# Antibody variants against a Streptomyces HTH HARE-type domain

The target is an HTH HARE-type domain-containing protein from Streptomyces.

Target sequence: MRIKDPEYSAAVEAAVEILRKRARQGQTITYGELSAELAAQGFDSVPPYRGVMTYLLKDVCLHRNEDGRAPMLSAIVVNKASREPSEQFSSLARSLPFSRPADWSWRDEQQRVFAQHREG

Starting Fv, with heavy (HC) and light (LC) chains each numbered sequentially: VH: QVQLQQSGPRLVRPSQTLSLTCAISGDSVTSSMIAWSWIRQSPSRGLEWLGRTYYKGRWYNEYAVSVKSRITVNPDTSRNQFTLQLNSVTPEDTALYYCARESFNDKEAGLHYWGQGTLVTVSS VL: QSALTQPASVSGSPGQSITISCTGTSSDIGLFNEVTWYQQHPDKAPKVLLYYVSKRASGVSSRFSGSKSGNTASLTISGLQAEDQADYHCSSPDVDYGEVFGGGTKLTVL

In silico complex, binder last:
Amino acid sequence: MRIKDPEYSAAVEAAVEILRKRARQGQTITYGELSAELAAQGFDSVPPYRGVMTYLLKDVCLHRNEDGRAPMLSAIVVNKASREPSEQFSSLARSLPFSRPADWSWRDEQQRVFAQHREG
Amino acid sequence: QVQLQQSGPRLVRPSQTLSLTCAISGDSVTSSMIAWSWIRQSPSRGLEWLGRTYYKGRWYNEYAVSVKSRITVNPDTSRNQFTLQLNSVTPEDTALYYCARESFNDKEAGLHYWGQGTLVTVSS
Amino acid sequence: QSALTQPASVSGSPGQSITISCTGTSSDIGLFNEVTWYQQHPDKAPKVLLYYVSKRASGVSSRFSGSKSGNTASLTISGLQAEDQADYHCSSPDVDYGEVFGGGTKLTVL
């Protein structure tokens, strides 16, 4: 899947909803699990590593968040072994528009995502 | 110590299929967080990534847009190797072809292990 | 044609510092922090020097450093040595083309 493909915007929307569901449950998700859940919804072209996943997750973080102020939703997507976001997430967080400061941590961002999605 | 050994023909006629094999020692073609890639190099175009294959519960393939309609990269778990198949070649496909092991691991990401290279000439 | 632009050649004397630029677009270097630099000696495969813009591969001298600003990545070699004479390539992911390379830079040590 490429970002120019007509189904790309729908895949971004699906990923947002998958991650919000996990956030409401206070749970992280792995890159592999996200890829599998997208495939179950008919988005078979989103591999778990590199390629479209990288820029799909950037667009997920920009979804209704063009100024970058809201918690970055992809903070809850983690590597299976480390249970930490990839280095690509940390790089994204420091880039515009997110511009997280030097003392920022992905752990704090995860907690902001969970707090934003608590029931009620 | 990972080693990649290439084999395959060095002369291919236009319109035929270019086929190369990369045998892996010191690692497995199904290794976690690892992709198996093909890159080519020519004086006119420099280095050019062609595609990769990797295993994560199933096989994934990713191909460069310029060759996507003509390329297949196939793993072979029984022989611990992977192949490049490039259909309908033209003289513009003449290049030095490399296989490489690509890591997705944040501690050592990228193409750290390369085969010896195979110069393939496409000529009538 | 490469998607990333590098100077065709650069030169320096032993002990000097040199910088090699790699300029792309907002769809590659400007979007991703995954610039990789390779050193290639004649008749050899490329060898990774830096990945993720500035991280040194195992066994690579601290004389090699990297940075990026906007759409331009830079490789800096300090304390230039005769063995540094080689071709240098940059690469980045690209949202449309997968992985893209620069055209390469020939470094001559005078």

All structures and binding effects described here are computed predictions, not laboratory measurements.

## Around the antibody's binding loops

The first mutant combines HC Y54F with HC D106L, and its predicted effect is negative. It removes a hydroxyl from CDR-H2 and a charge from CDR-H3. Neither it nor the starting design, our incumbent, can be placed reliably on the target, so contacts cannot explain the result.

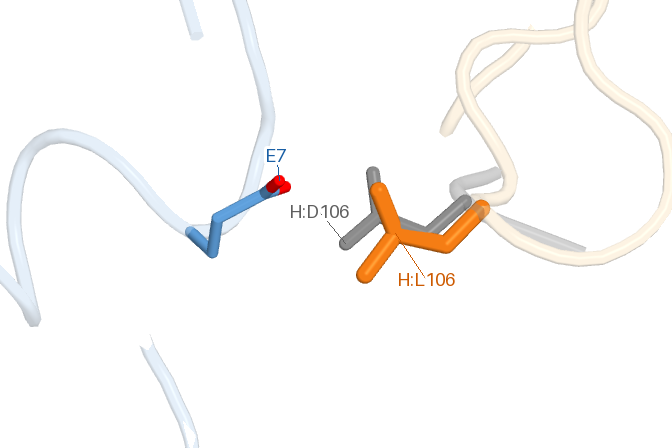
HC D106L near target E7, with the old binder laid onto the new pose, the old side chain gray, the new one orange and target residues blue. Here and below, any dashes link polar atoms that lie close in one sampled model; some don't hold up in repeat predictions, and the text doesn't count them.

With HC R58K, HC D106R and LC F32H, predicted affinity decreases. The sharpest chemical change is the charge reversal at HC 106, but the docking remains uncertain and no single mutation can be blamed.

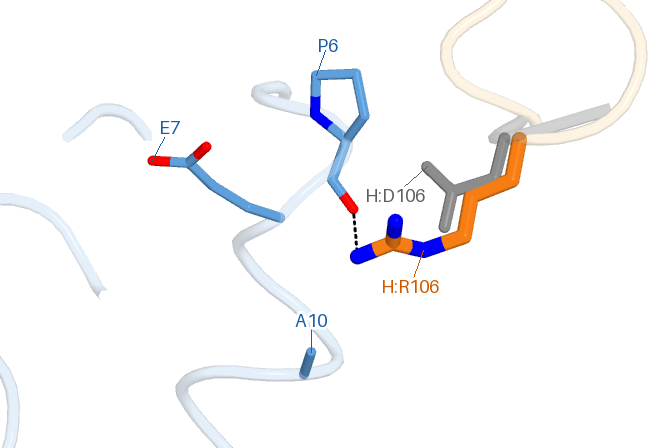
HC D106R with target P6, E7 and A10, the old binder superimposed on the new pose.

HC R52N alone comes out behind in the prediction. A long, positive CDR-H2 side chain becomes short and neutral. Arginine is preferred in this background, though there is no dependable structure to say why.

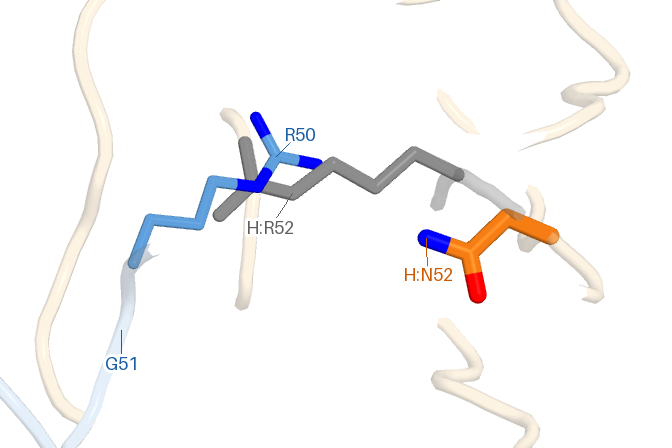
HC R52N beside target R50 and G51.

Pairing HC D106H with LC N33A has a negative predicted effect. An acid becomes an imidazole and a CDR-L1 amide shrinks to a methyl group, with the binding mode still unresolved.

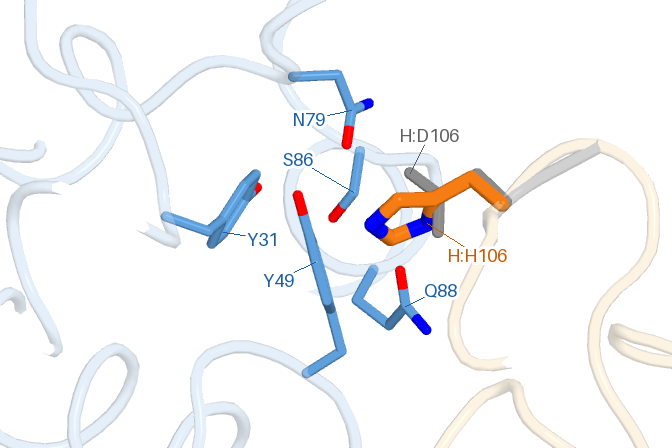
HC D106H with target Y49, N79, S86 and Q88, the old binder overlaid on the new pose.

Next come HC R58S and LC D96G, and predicted affinity falls. Both replace charged residues with small ones, and glycine may loosen CDR-L3, but the model is too uncertain to identify a lost contact.

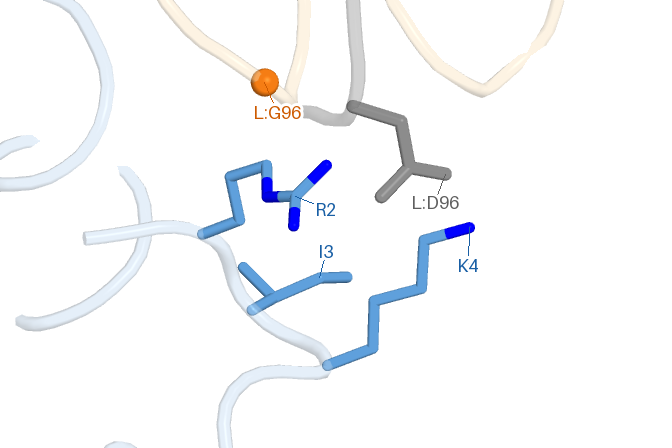
LC D96G alongside target R2, I3 and K4.

The mutant carrying HC E102Y, LC N33V and LC P93S trails the incumbent in the prediction. It gives up an acid, an amide and a proline's backbone constraint all at once, again without a trustworthy placement.

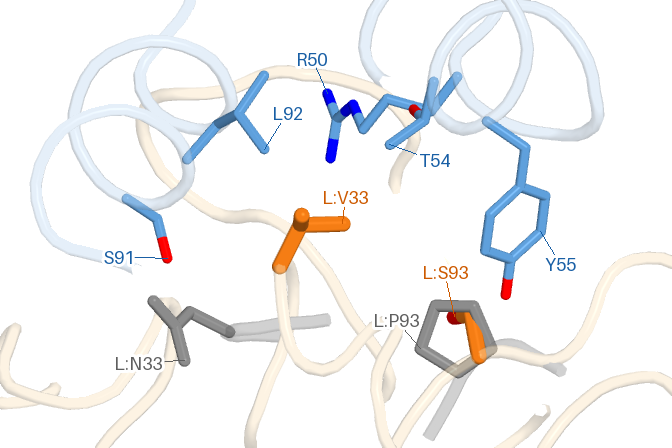
LC N33V and LC P93S among target R50, T54, Y55, S91 and L92.

For HC Y54Q with LC Y52W, the predicted effect is negative. One aromatic ring is removed and another enlarged, and neither can be assigned a partner on the target. The starting design remains the incumbent.

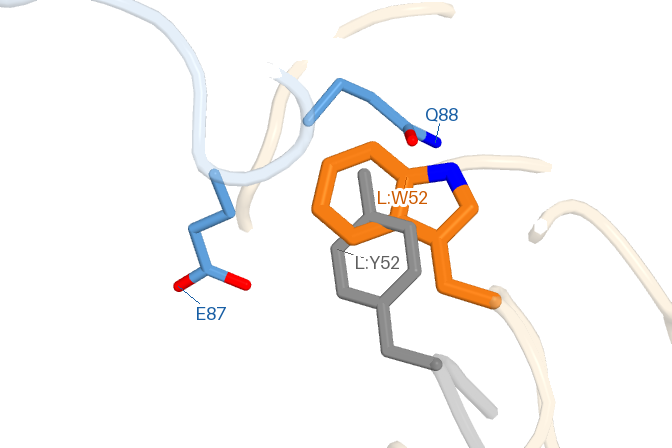
LC Y52W next to target E87 and Q88.

## The target loop from P47 to R50

HC Y60F, LC E34D and LC V95P together bring a large increase in predicted affinity, and all three are carried forward. The complex now has a defined arrangement. HC F60 rests against target P47 and P48, LC D34 forms a salt bridge with target R50 and a hydrogen bond to target Q88, and LC P95 contacts target I3 and Y55.

Each makes chemical sense. Phenylalanine offers the prolines a nonpolar face, the shorter acid may sit at a better distance from the arginine, and proline may stiffen CDR-L3 against a hydrophobic patch. With simultaneous mutations and no reliable earlier contacts, however, the credit belongs to the set.

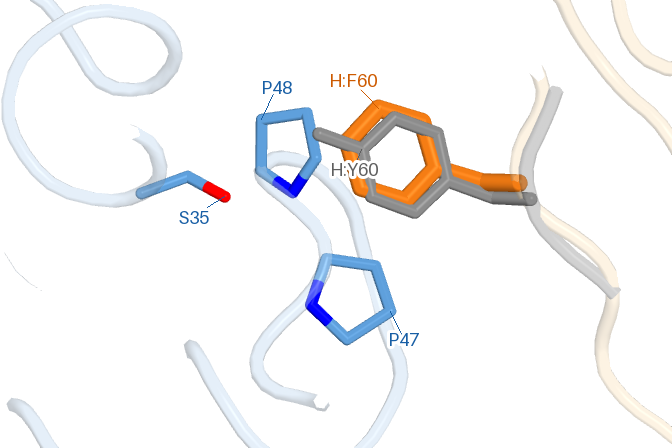
HC Y60F with target S35, P47 and P48.

The double mutant HC Y54W and HC K56W comes out far behind this new incumbent in the prediction. Beforehand, both residues lie against target P48 and Y49, and both hydrogen-bond to Y49, HC Y54 to its backbone. Afterward, HC W54 touches target P47 and HC W56 touches target G32 and P48, so neither holds Y49.

The light chain also loses contacts with target S91 and E87, while the heavy chain gains others with target D44 and R2. Two indoles are probably too bulky here and shift the whole Fv.

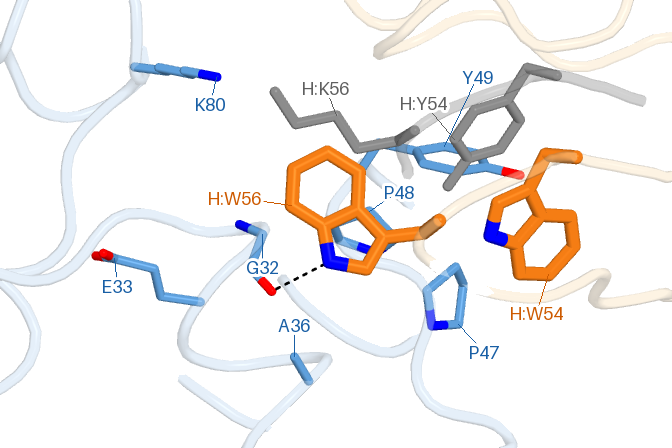
HC K56W and HC Y54W around target G32, P47, P48 and Y49.

Predicted affinity drops steeply with HC R52D and LC D94L. HC R52 lies against target R50 despite their like charges, and the aspartate turns that apparent repulsion into a salt bridge. Yet the bridge from LC D34 to the same arginine disappears. LC 94 only grazes target Y55 with either side chain, and LC D96 gains a hydrogen bond to the backbone of target I3.

The new acid may compete with LC D34. Since neutral asparagine also fares poorly at HC 52, the arginine's length and packing may matter too, and a cost from LC D94L cannot be excluded.

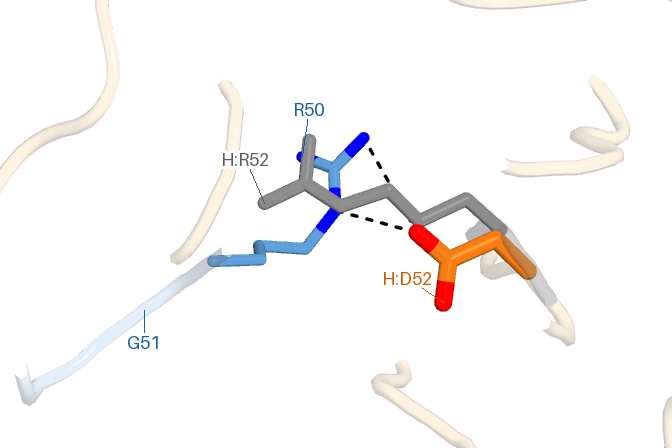
HC R52D facing target R50 and G51.

## Target Y55, K58 and the N-terminus

LC L31I with LC Y97I has a positive predicted effect, and this mutant becomes the incumbent. LC L31 contacts target Y55 and K58, whereas the isoleucine meets only K58 in this model. LC Y97 has no consistent target partner, and its replacement just brushes target R2. These contacts do not explain the gain. The branched side chains may shape the two loops more favorably, but their contributions cannot be separated.

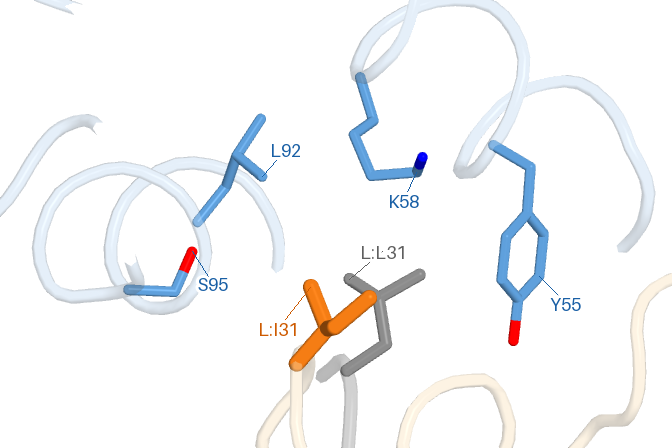
LC L31I with target Y55, K58 and L92.

## CDR-H2 and target Y49

HC K56D on its own comes out ahead in the prediction and is kept. Both side chains lie against target P48 and Y49, but aspartate adds a hydrogen bond to Y49 that the incumbent's lysine lacks. Lysine does make such a bond in an earlier background, so the advantage may be that a short carboxylate holds the geometry more readily than a long, flexible amine.

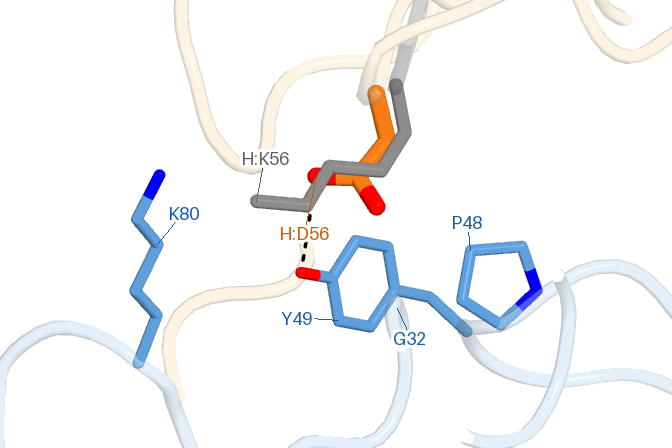
HC K56D among target G32, P48, Y49 and K80.

HC Y54F plus LC Y52I leaves predicted affinity essentially unchanged, and the incumbent stays. Without its hydroxyl, HC 54 still covers target P47 and P48 but loses both its contact with Y49 and the bond to that residue's backbone. LC I52 meets target E87, as the tyrosine does.

Elsewhere the light chain rearranges. The hydrogen bond to target Q88 passes from LC D34 to the LC N33 backbone, one to target R2 is lost, and new packing appears at target K58 and R50. The hydroxyl may be dispensable, or these gains may offset its loss.

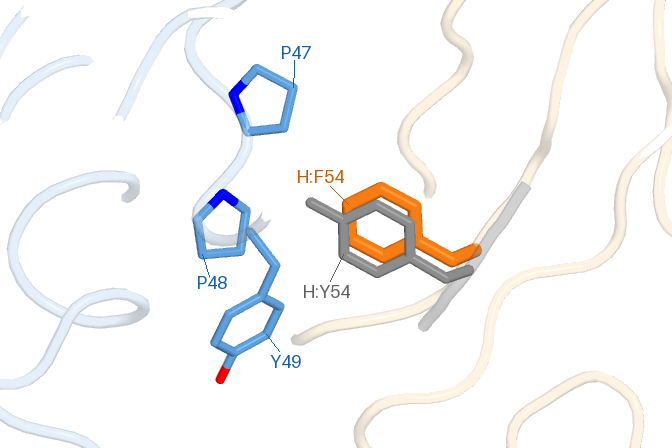
HC Y54F beside target P47, P48 and Y49.

Introducing HC M33Y and HC D56F decreases predicted affinity. HC 33 touches target Y49 either way. HC F56 keeps the aspartate's packing and also reaches target G32, but its ring cannot supply the hydrogen bond to Y49. Meanwhile HC Y54 loses target P48, HC E62 loses target P47, and HC D106 no longer bonds to the target E87 backbone. As with tryptophan, a ring at HC 56 may displace its neighbors, although neither aromatic is tested alone.

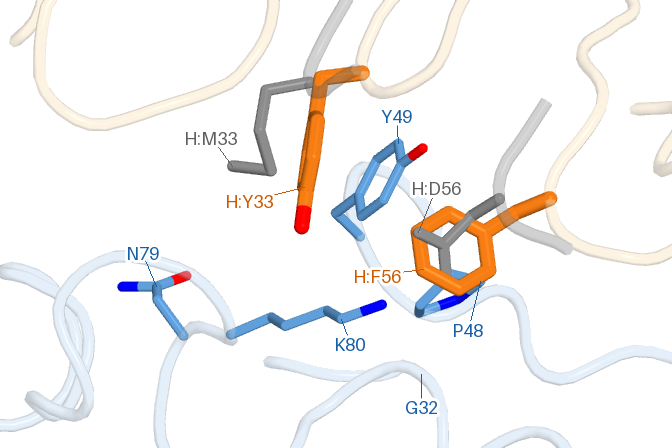
HC D56F and HC M33Y with target G32, P48, Y49 and N79.

## The light chain and the target helices

The predicted effect of LC S27Y, LC F32Y and LC P95Y is negative. The LC S27 backbone hydrogen-bonds to target Y55, while its replacement makes only glancing contact. LC Y32 keeps the phenylalanine's contacts with target T54 and Y55 but loses L92, and LC Y95 meets target I3 and Y55 just as the proline does.

Hydrogen bonds to target S91 and R2 also vanish, and the one to target Q88 again moves from LC D34 to LC N33. Three tyrosines may overcrowd the space around target Y55.

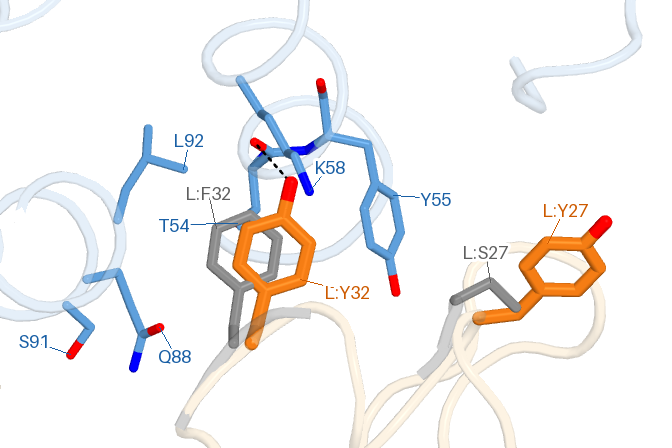
LC F32Y and LC S27Y near target T54, Y55, K58 and L92.

## The whole interface

The best design carries HC K56D and Y60F together with LC L31I, E34D, V95P and Y97I. It comes out far ahead of the start in the prediction, with a confidently modelled interface.

Its sequence: VH: QVQLQQSGPRLVRPSQTLSLTCAISGDSVTSSMIAWSWIRQSPSRGLEWLGRTYYDGRWFNEYAVSVKSRITVNPDTSRNQFTLQLNSVTPEDTALYYCARESFNDKEAGLHYWGQGTLVTVSS VL: QSALTQPASVSGSPGQSITISCTGTSSDIGIFNDVTWYQQHPDKAPKVLLYYVSKRASGVSSRFSGSKSGNTASLTISGLQAEDQADYHCSSPDPDIGEVFGGGTKLTVL

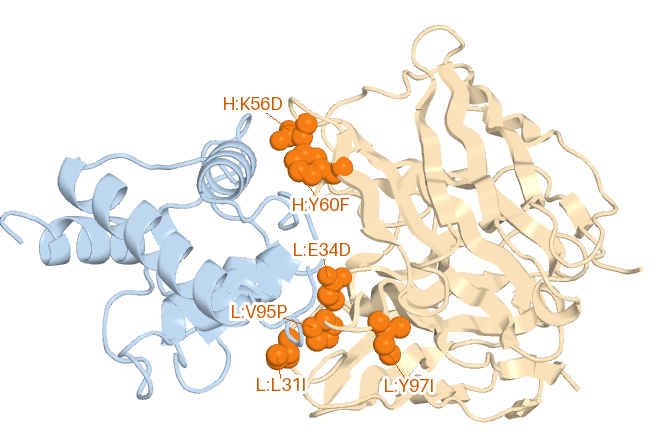
The final complex, with the target pale blue, the binder pale orange and side chains that differ from the start as orange spheres.

The predictions favor a binder that wraps the target loop from P47 to R50. Its prolines suit single aromatic rings at HC 54 and HC 60, while target Y49 takes packing from HC M33 and HC F104 and a hydrogen bond from a short acid at HC 56, the only gain traced to one mutation. Target R50 is met by three acids, HC E102, LC D34 and LC E99, with HC R52 alongside.

Around target Y55, the models favor moderately sized nonpolar residues, namely LC I31, LC F32 and LC P95. At the edges, LC K55 pairs with target E87 and LC D96 hydrogen-bonds to the target's N-terminal segment.

The predictions disfavor extra aromatic bulk beside target Y49 and Y55, although that evidence comes from combined mutations. They also argue for keeping HC R52: its charge looks misplaced next to target R50, yet both mutants that replace it have lower predicted affinity.